# Reading a nanobody interface, round by round

An exposed phenylalanine sits on a strand of a GyrI-like domain-containing protein from a Chloroflexota bacterium, within reach of two loops of our nanobody. This protein is our target, and its helices, strands and loops all contribute to the site. Every structure and outcome here is computed, and none is measured.

Target sequence: MTNDGLVRLDPIDVMYVRDVGSPGAEAFAELEAAVGLRGRRFYGVFDPRSARYRACVRRHQDDDPAGLGLRGATIAGGLYATERLRGDYDELIARIAPTFEAMVARHGGDPARPSIEFYRRHDEIVLYLPVSES

Starting nanobody: QVQLVESGGGVVQPGRSLRLSCAASGFTSSMDVIGWYRQAPGKQRELVASILVLYDIINYADSVKGRFTISRDNSKNTMYLQMNSLKPEDTAVYYCAKREVGNLIGRNTYWGQGTQVTVSS

Predicted structure:
């Protein structure tokens, strides 16, 4: 059962092109070219300790990352604060950073795990901020 | 629209100190990584110090740990690099930078024009 603004996630197996320290859009475009858009779930994954970003797609059981020219990884499970953003796409993108800021102010954050941007639909982004369990 | 302007560079003797400033214009998000890079002649640009604003996570290059301190003043939208115990190998052009993170659309790195630091006798 979720608390108000908190959820427990299972680990998410993903594939990605590379870690980036700069714009992620090129990496997302390469990823989309490799796997297509249909039936796929895309994630932005930011590691605050290394300041690296990964453009990720959820790995299906039949995917072969090496055969696709991609690397495999697992997004850690555990307790996350969550916020759902709905609306016009350009406005949603602009809301990501201030929303994470508010989530950190409210919950503190756990910088040992990455923050997650789930691009669920063109008009919907779900943010996950890792939080410490006591 | 983002502009970064460095100041505070100069010529100093070994063992002395300098303080660099970086004034930012435009939007600065708490999801940004801000910091200082340097480039010596014939070398690749290298990270000197950075702050992930959201968590105040600070990273230093090994070569400057214990000598350099990065800080920021949000009220002035300004970042600083205090450089103590300067050595000739610190001679370089120093750049402030802002790296946008945590967003689907292409994240830019914005650079200042650089300020020269020369450490020599």
């Amino acid at each position: 059962m979720t608390n108000d603004g908190l959820v427990r996630l299972d680990p998410i197996d993903v594939m990605y092109v590379r870690d980036v320290g700069s714009p992620g859009a090129e990496a997302f475009a390469e990823l989309e070219a490799a796997v297509g858009l249909r039936g796929r779930r895309f994630y932005g994954v930011f590691d605050p300790r290394s300041a690296r970003y990964r453009a990720c797609v959820r790995r299906h059981q039949d995917d072969d990352p090496a055969g696709l020219g991609l690397r495999g990884a697992t997004i850690a499970g555990g307790l996350y604060a969550t916020e759902r953003l709905r609306g016009d796409y350009d406005e949603l993108i602009a809301r990501i950073a201030p929303t994470f800021e508010a989530m950190v102010a409210r919950h503190g954050g756990d910088p040992a795990r990455p923050s997650i941007e789930f691009y669920r639909r063109h008009d919907e982004i779900v943010l996950y901020l890792p939080v410490s369990e006591s | 629209q983002v502009q970064l302007v460095e100041s505070g560079g100069g010529v100093v003797q070994p063992g002395r100190s300098l303080r660099l400033s970086c004034a930012a214009s435009g939007f600065t998000s708490s999801m940004d990584v801000i910091g200082w890079y340097r480039q010596a002649p014939g070398k690749q640009r290298e990270l000197v110090a950075s702050i992930l604003v959201l968590y105040d996570i600070i990273n230093y290059a090994d070569s400057v740990k214990g000598r350099f301190t990065i800080s920021r003043d949000n009220s002035k939208n300004t970042m600083y690099l205090q450089m103590n115990s300067l050595k000739p190998e610190d001679t370089a052009v120093y750049y402030c930078a802002k790296r946008e993170v945590g967003n689907l659309i292409g994240r830019n790195t914005y650079w200042g024009q650089g300020t020269q630091v020369t450490v020599s006798s």

Numbering runs sequentially along each chain rather than following an antibody scheme. The binder meets the target with three loops, CDR1, CDR2 and CDR3. Each round applies substitutions to the best design so far and ranks the variant against it.

## Round 1: S30H

Ser30 in CDR1 touches target Glu101 and hydrogen-bonds to it. Is the S30H variant predicted to bind less well than the start?

Result: Yes, less well, so serine stays. The variant cannot be placed reliably on the target. Perhaps a ring fits poorly where a small hydroxyl meets the carboxylate.

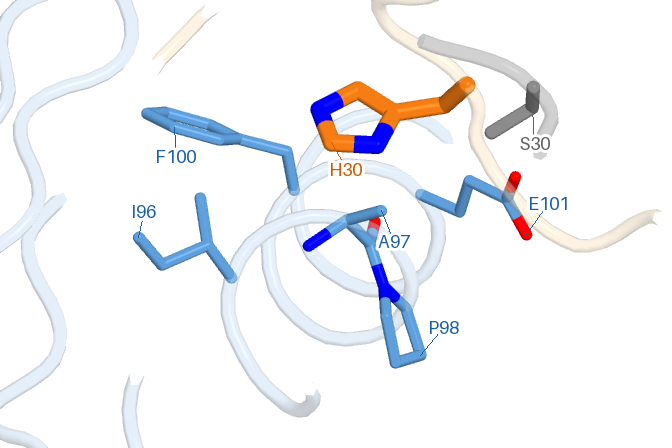
S30H near target Phe100 and Glu101, with the old side chain gray, the new one orange and target residues blue. Dashes in these pictures mark polar contacts in a single prediction; the description keeps to bonds found in a majority of the models.

## Round 2: L52F, V101I and G102A

Leu52 in CDR2 rests on target Phe46 and Pro48. In CDR3, Val101 also meets Phe46, while Gly102 grazes target Tyr53, Ile96 and Glu117. Would L52F, V101I and G102A make a stronger or a weaker candidate?

Result: Stronger, the prediction suggests, and all three carry forward. Binder Phe52 and Ile101 keep their predecessors' partners, and Ala102 brushes target Pro23 and Glu117. Binder Val33 now meets target Ala51, while binder Asn103 loses a backbone hydrogen bond to Glu117. Larger hydrophobic groups may cover Phe46 better, but this round cannot apportion the credit.

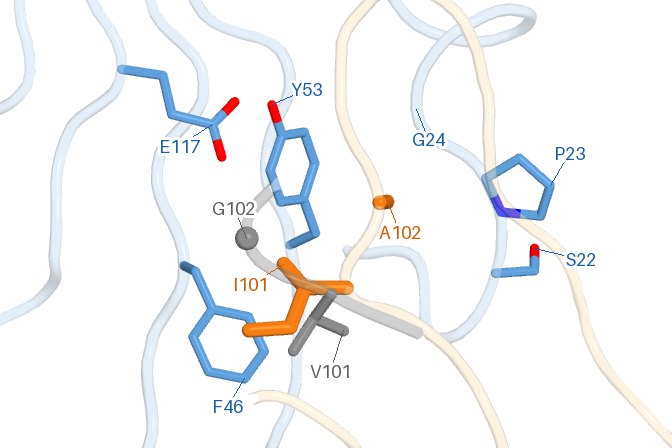
G102A and V101I near target Pro23, Phe46 and Glu117, with the old binder laid onto the new pose.

## Round 3: I57E, N103W and R107Q

Ile57 in CDR2 lies against target Pro48 and Arg49. In CDR3, Asn103 skims target Ile93, Ile96, Glu117 and Tyr119, and Arg107 leans on target Ser22 and Pro23. Is it true that I57E, N103W and R107Q would leave binding unaffected?

Result: No, predicted binding drops sharply, and the set is discarded. No dependable pose emerges. A charge on a hydrophobic contact or tryptophan's bulk could be responsible.

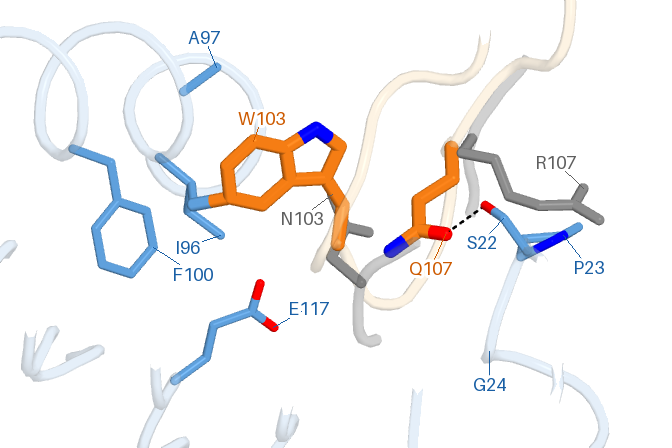
N103W and R107Q near target Ser22, Pro23, Ile96 and Glu117.

## Round 4: R99H

Arg99 in CDR3 hydrogen-bonds to the backbone of target Gly21 and Ala51, and also rests against Gly21. What's the verdict on R99H?

Result: Unfavourable, with weaker predicted binding, so arginine stays. His99 holds no consistent contact with the target. It is probably too short to span the backbone groups that arginine reaches.

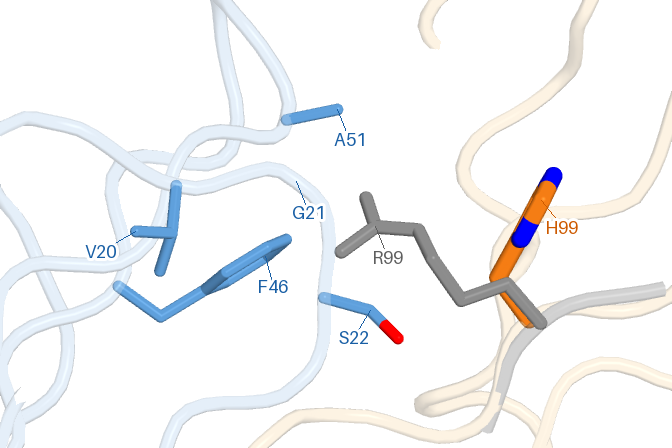
R99H near target Gly21, Ser22 and Ala51.

## Round 5: M31R and A102F

Met31 in CDR1 sits on Ala97 and Phe100 of a target helix. Ala102 in CDR3 only brushes target Pro23 and Glu117. Could M31R and A102F boost affinity?

Result: No, they greatly reduce predicted binding, and neither is kept. The binder's placement is uncertain. Arginine may bring charge onto a nonpolar patch, and phenylalanine may crowd CDR3.

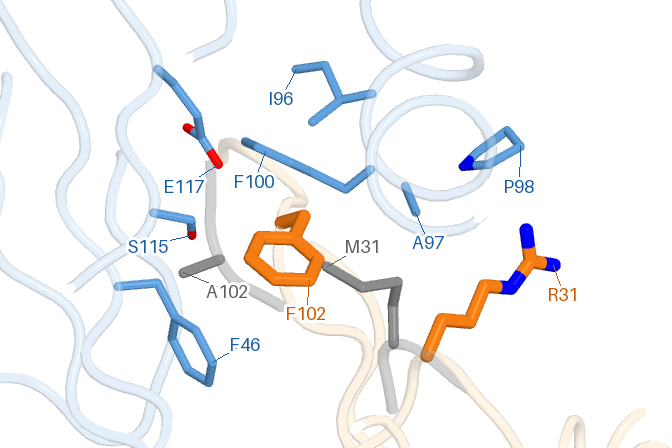
A102F and M31R near target Ala97, Phe100 and Glu117, with the variant laid onto the earlier pose.

## Round 6: A102G and L104G

In CDR3, Ala102 makes only light contact, whereas Leu104 nestles against target Phe28 and Tyr119, its backbone hydrogen-bonding to the latter. If we introduce A102G and L104G, should we expect the binder to improve?

Result: Yes, improvement is expected, and both carry forward. Binder Gly102 forms a backbone-to-backbone hydrogen bond with target Ala97, and binder Arg107 reaches target Tyr53. Gly104 makes only glancing contacts. The glycines may let the loop settle into a shape that more than repays the lost leucine.

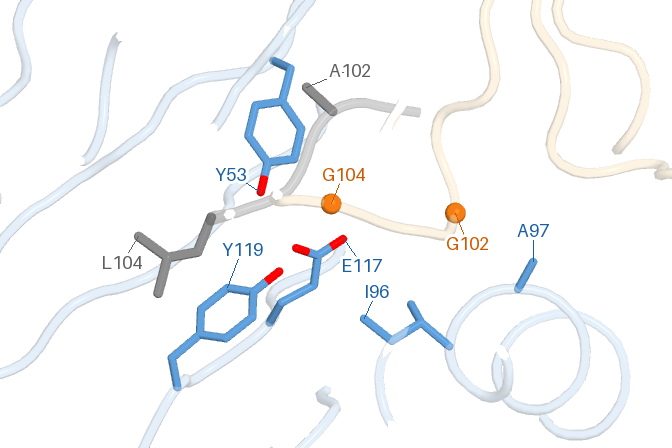
L104G and A102G near target Tyr53, Ala97 and Tyr119, with the old binder laid onto the new pose.

## Round 7: I101M

Ile101 in CDR3 presses against target Phe46. Is the I101M variant predicted to bind less well than the best design so far?

Result: No, it is predicted to bind better, and it is kept. Binder Met101 reaches target Ala97 and Phe100, probably helped by its longer, unbranched chain. Binder Asn103 and Arg107 gain hydrogen bonds to target Gly24 and Tyr119, respectively. In exchange, Asn103 leaves target Ile93, and binder Arg99 releases target Gly21.

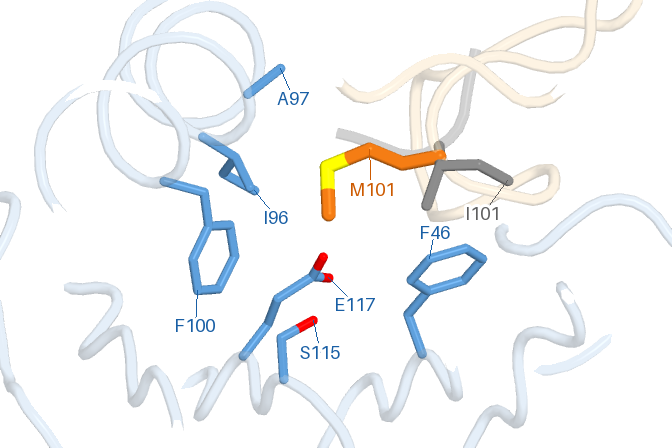
I101M near target Phe46, Ala97 and Phe100.

## Round 8: L54F and G102W

Leu54 in CDR2 touches target Val104, and Gly102 in CDR3 now grazes target Phe46, Ala51 and Tyr53. Would L54F and G102W make a stronger or a weaker candidate?

Result: Much weaker, by prediction, so both are dropped. There is no trustworthy pose to inspect. As in round 5, a ring at binder position 102 may not fit, though neither round tests that alone.

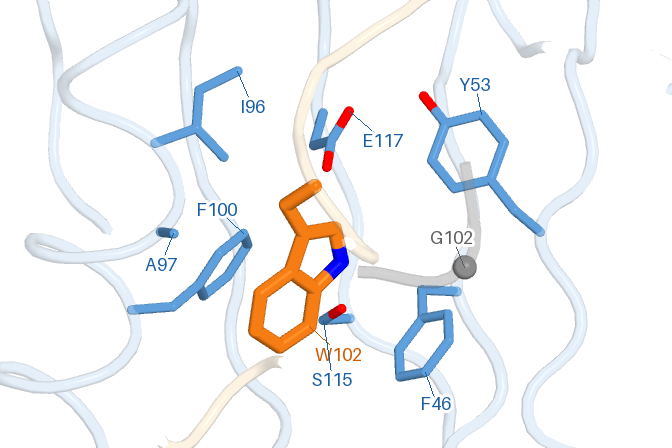
G102W near target Phe46, Tyr53 and Phe100, with the variant laid onto the earlier pose.

## Round 9: N103Y and R107L

In CDR3, Asn103 shares a backbone hydrogen bond with target Gly24. Binder Arg107 touches target Ile96, forms a salt bridge with Glu117 and hydrogen-bonds to Tyr119. Is it true that N103Y and R107L would leave binding unaffected?

Result: No, computed binding falls steeply, and the pair is set aside. The binder shifts, putting Tyr103 on target Ile96 and Leu107 on target Ser22 and Pro23. The polar links at both positions vanish, and binder Met101 moves from the helix to target Phe46. The new packing apparently fails to compensate.

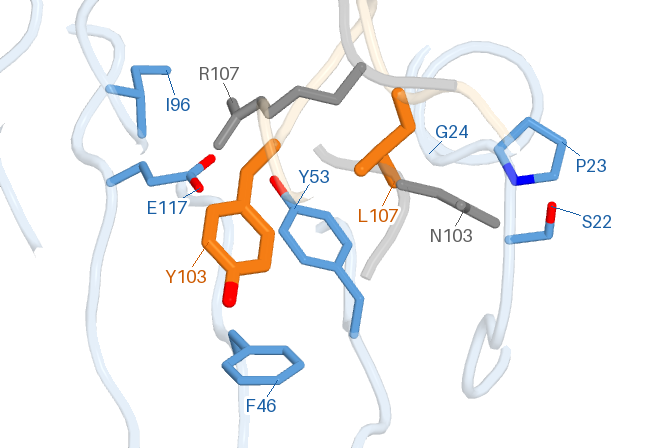
N103Y and R107L near target Pro23, Gly24, Ile96 and Glu117, with the old binder laid onto the new pose.

## Round 10: S30G and I105S

Ser30 in CDR1 hydrogen-bonds to target Glu101, while Ile105 in CDR3 sits among target Phe28, Ile93 and Tyr119. What's the verdict on S30G with I105S?

Result: Unfavourable, with weaker modelled binding, and neither stays. In a shifted pose, binder Gly30 bonds to Glu101 through its backbone, and binder Ser105 hydrogen-bonds to target Tyr89. Lost hydrophobic packing is a plausible cost, though the missing hydroxyl at position 30 may matter too.

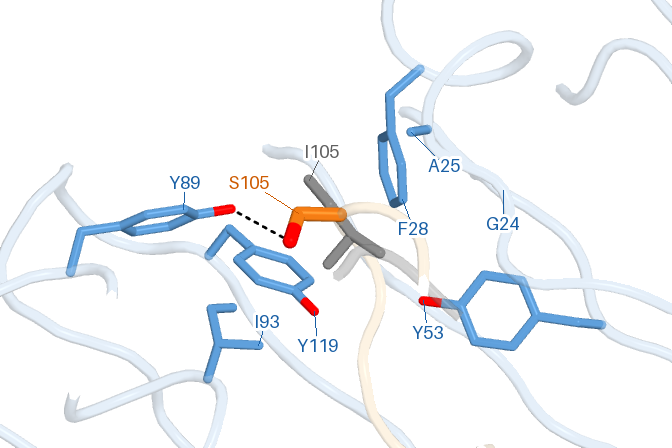
I105S near target Phe28, Tyr89, Ile93 and Tyr119.

## Round 11: Y55G, I57V and N59D

In CDR2, Tyr55 lies against target Pro48 and Pro111, and Ile57 against target Pro48 and Arg49. Binder Asn59 hydrogen-bonds to the backbone of Arg49. Could Y55G, I57V and N59D boost affinity?

Result: No, predicted binding is far weaker, and all three are rejected. The complex has no well-defined arrangement. Smaller side chains probably strip packing from the prolines, and aspartate lacks asparagine's hydrogen-bond donor.

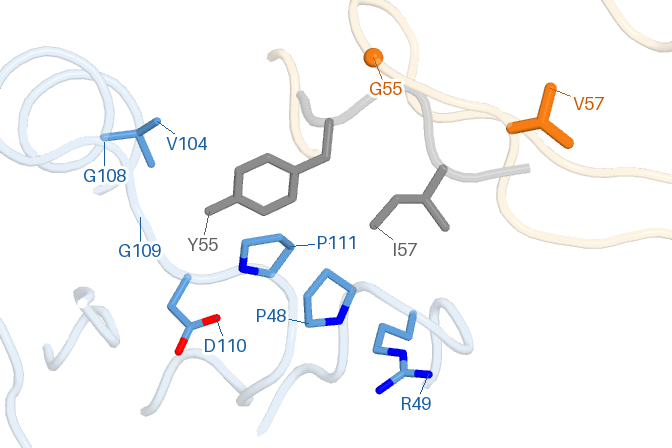
Y55G and I57V near target Pro48, Arg49 and Pro111, with the variant laid onto the earlier pose.

## Round 12: I105L

Ile105 in CDR3 still contacts target Phe28, Ile93 and Tyr119. If we introduce its isomer through I105L, should we expect the binder to improve?

Result: No, expect a decline, so isoleucine stays. Leu105 keeps Phe28 and Tyr119 but trades Ile93 for target Ala25. Binder Arg107 also loses its polar links to target Glu117 and Tyr119. With size unchanged, the branching pattern seems to influence how the loop sits.

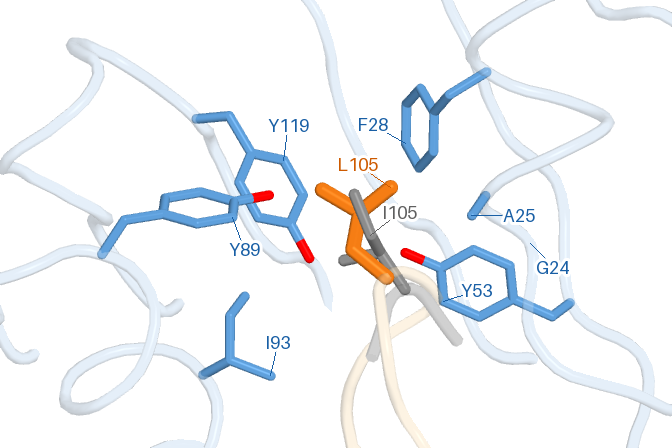
I105L near target Ala25, Phe28, Ile93 and Tyr119.

## Round 13: R99D and R107P

In CDR3, Arg99 bonds to the backbone of target Ala51, and Arg107 engages target Ile96, Glu117 and Tyr119. Is the variant with R99D and R107P predicted to bind less well than the best design so far?

Result: Yes, far less well, and it is discarded. The pose moves, leaving binder Asp99 and Pro107 in faint contact with the target loop from Gly21 to Pro23. Aspartate cannot donate arginine's hydrogen bonds, and proline restricts the backbone, so either could contribute.

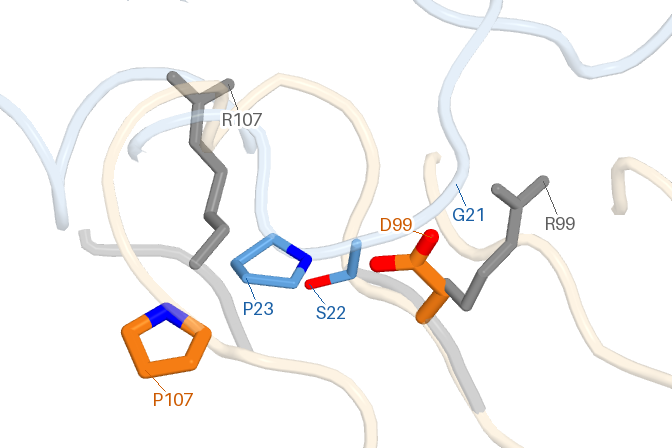
R107P and R99D near target Gly21, Ser22 and Pro23, with the old binder laid onto the new pose.

## Round 14: Y55F and I57E

Tyr55 and Ile57 in CDR2 share target Pro48, and touch target Pro111 and Arg49, respectively. Would Y55F and I57E make a stronger or a weaker candidate?

Result: Far weaker, the prediction suggests, and neither is kept. No reliable pose is found. I57E also features in round 3's decline, hinting that this spot prefers hydrophobic packing despite the nearby arginine, but it is not tested alone.

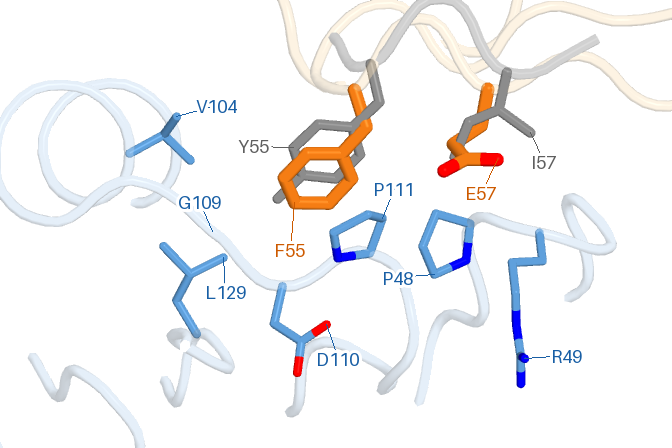
Y55F and I57E near target Pro48, Arg49 and Pro111.

## Round 15: G102T and R107K

In CDR3, Gly102 skims target Phe46, Ala51 and Tyr53, while Arg107 holds target Ile96, Glu117 and Tyr119. Is it true that G102T and R107K would leave binding unaffected?

Result: No, predicted binding drops a long way, so both are abandoned. The binder repositions, with Thr102 on target Phe100 and Lys107 on target Tyr53. Lysine keeps the charge but not the salt bridge. Binder Met101 leaves the helix, possibly displaced by threonine.

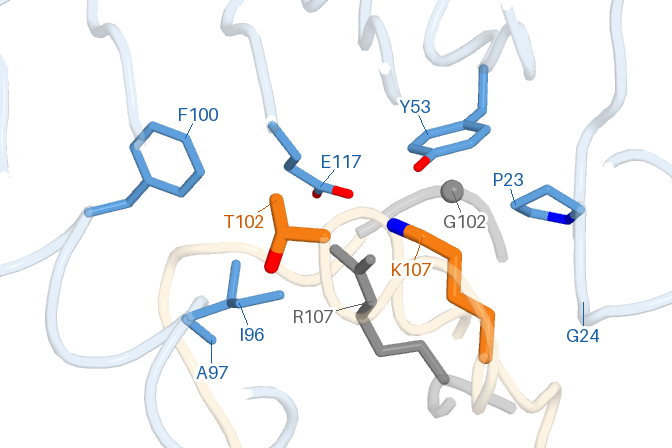
R107K and G102T near target Tyr53, Phe100 and Glu117.

## Round 16: S30D

Ser30 in CDR1 offers its hydroxyl to target Glu101. What's the verdict on S30D?

Result: Very unfavourable, with much weaker predicted binding, so serine remains. Asp30 touches Glu101 and bonds to it through the backbone, but brings two negative charges together. Repulsion probably drives the accompanying shift, in which CDR3 loses contacts with target Gly24, Ala97 and Phe100.

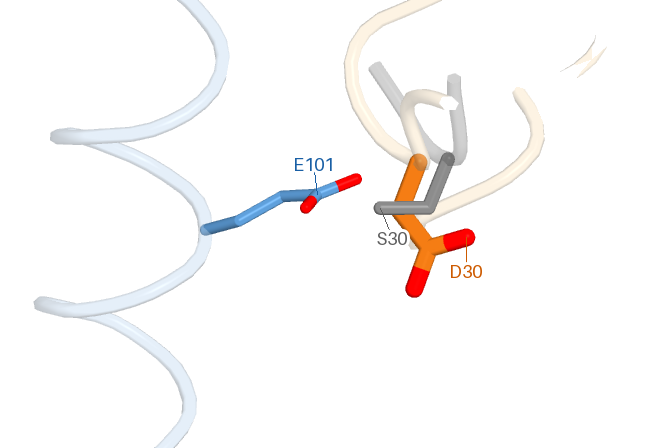
S30D beside target Glu101.

## Round 17: M101V and R107A

In CDR3, Met101 rests on target Ala97 and Phe100. Binder Arg107 forms its salt bridge with target Glu117 and also contacts Ile96 and Tyr119. Could M101V and R107A boost affinity?

Result: Yes, they boost predicted binding, and both are kept. Binder Val101 and Ala107 meet target Pro23, with Val101 also on target Phe46. Binder Arg99 regains target Gly21, and binder Gly102 bonds again to target Ala97, although the bond to target Gly24 goes. The smaller pair may seat the loop well enough to outweigh the salt bridge.

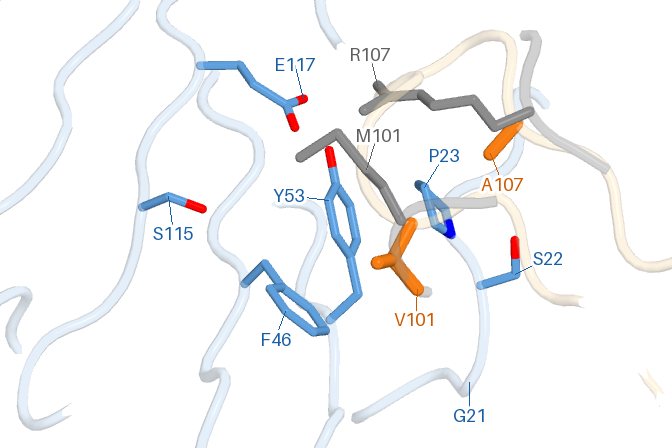
M101V and R107A near target Gly21, Pro23, Phe46 and Glu117.

## Round 18: F52L

Phe52 in CDR2 covers target Phe46 and Pro48. If we introduce F52L, restoring the starting residue, should we expect the binder to improve?

Result: No, expect a decline, so phenylalanine stays. Leu52 has the same partners, so the contacts alone do not explain it. An aromatic face may simply fit those two rings more fully.

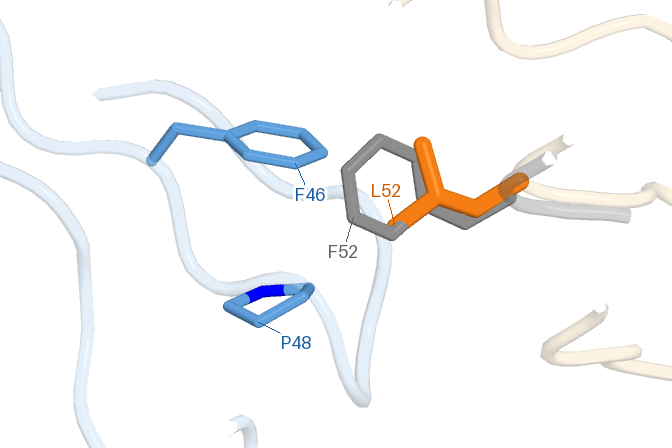
F52L beside target Phe46 and Pro48.

## What this target wants from a binder

The best design overall comes from round 17. It ranks far above the start, with a confidently predicted interface, and its net substitutions are L52F, L104G and R107A.

Final nanobody: QVQLVESGGGVVQPGRSLRLSCAASGFTSSMDVIGWYRQAPGKQRELVASIFVLYDIINYADSVKGRFTISRDNSKNTMYLQMNSLKPEDTAVYYCAKREVGNGIGANTYWGQGTQVTVSS

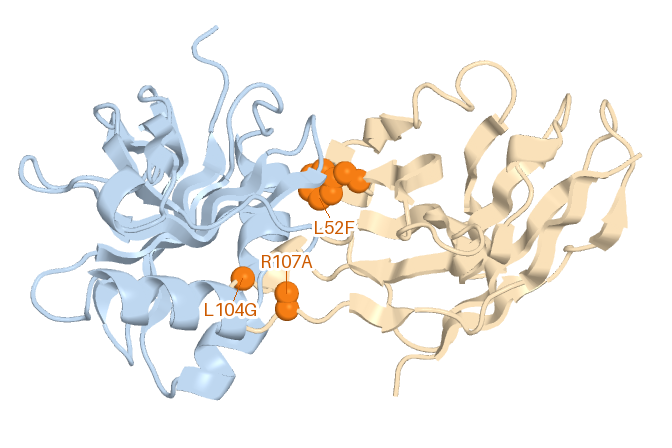
The final complex, with the target pale blue, the binder pale orange and side chains that differ from the start as orange spheres.

In CDR1, the predictions favour a small, neutral hydrogen-bond donor, Ser30, facing target Glu101. Histidine fares worse there, and aspartate much worse. Hydrophobic Met31 covers target Ala97 and Phe100.

In CDR2, they favour aromatic Phe52 over leucine against target Phe46 and Pro48. Binder Leu54, Tyr55 and Ile57 extend the packing across target Val104, Pro111 and Pro48, and binder Asn59 bonds to the backbone of target Arg49. The case for retaining these four, and Met31, rests on combined substitutions.

In CDR3, they favour long Arg99 reaching the backbone of target Gly21 and Ala51, and beta-branched Ile105 among target Phe28, Ile93 and Tyr119. Around these, compact residues do well: glycines at 102 and 104, and Val101 paired with Ala107 on target Pro23.

The predictions argue against shortening binder Arg99 and, less directly, against charge at binder positions 31 and 57 or bulk at 102 and 103. They also favour judging CDR3 as a whole, since the best design gives up a salt bridge and still ranks higher.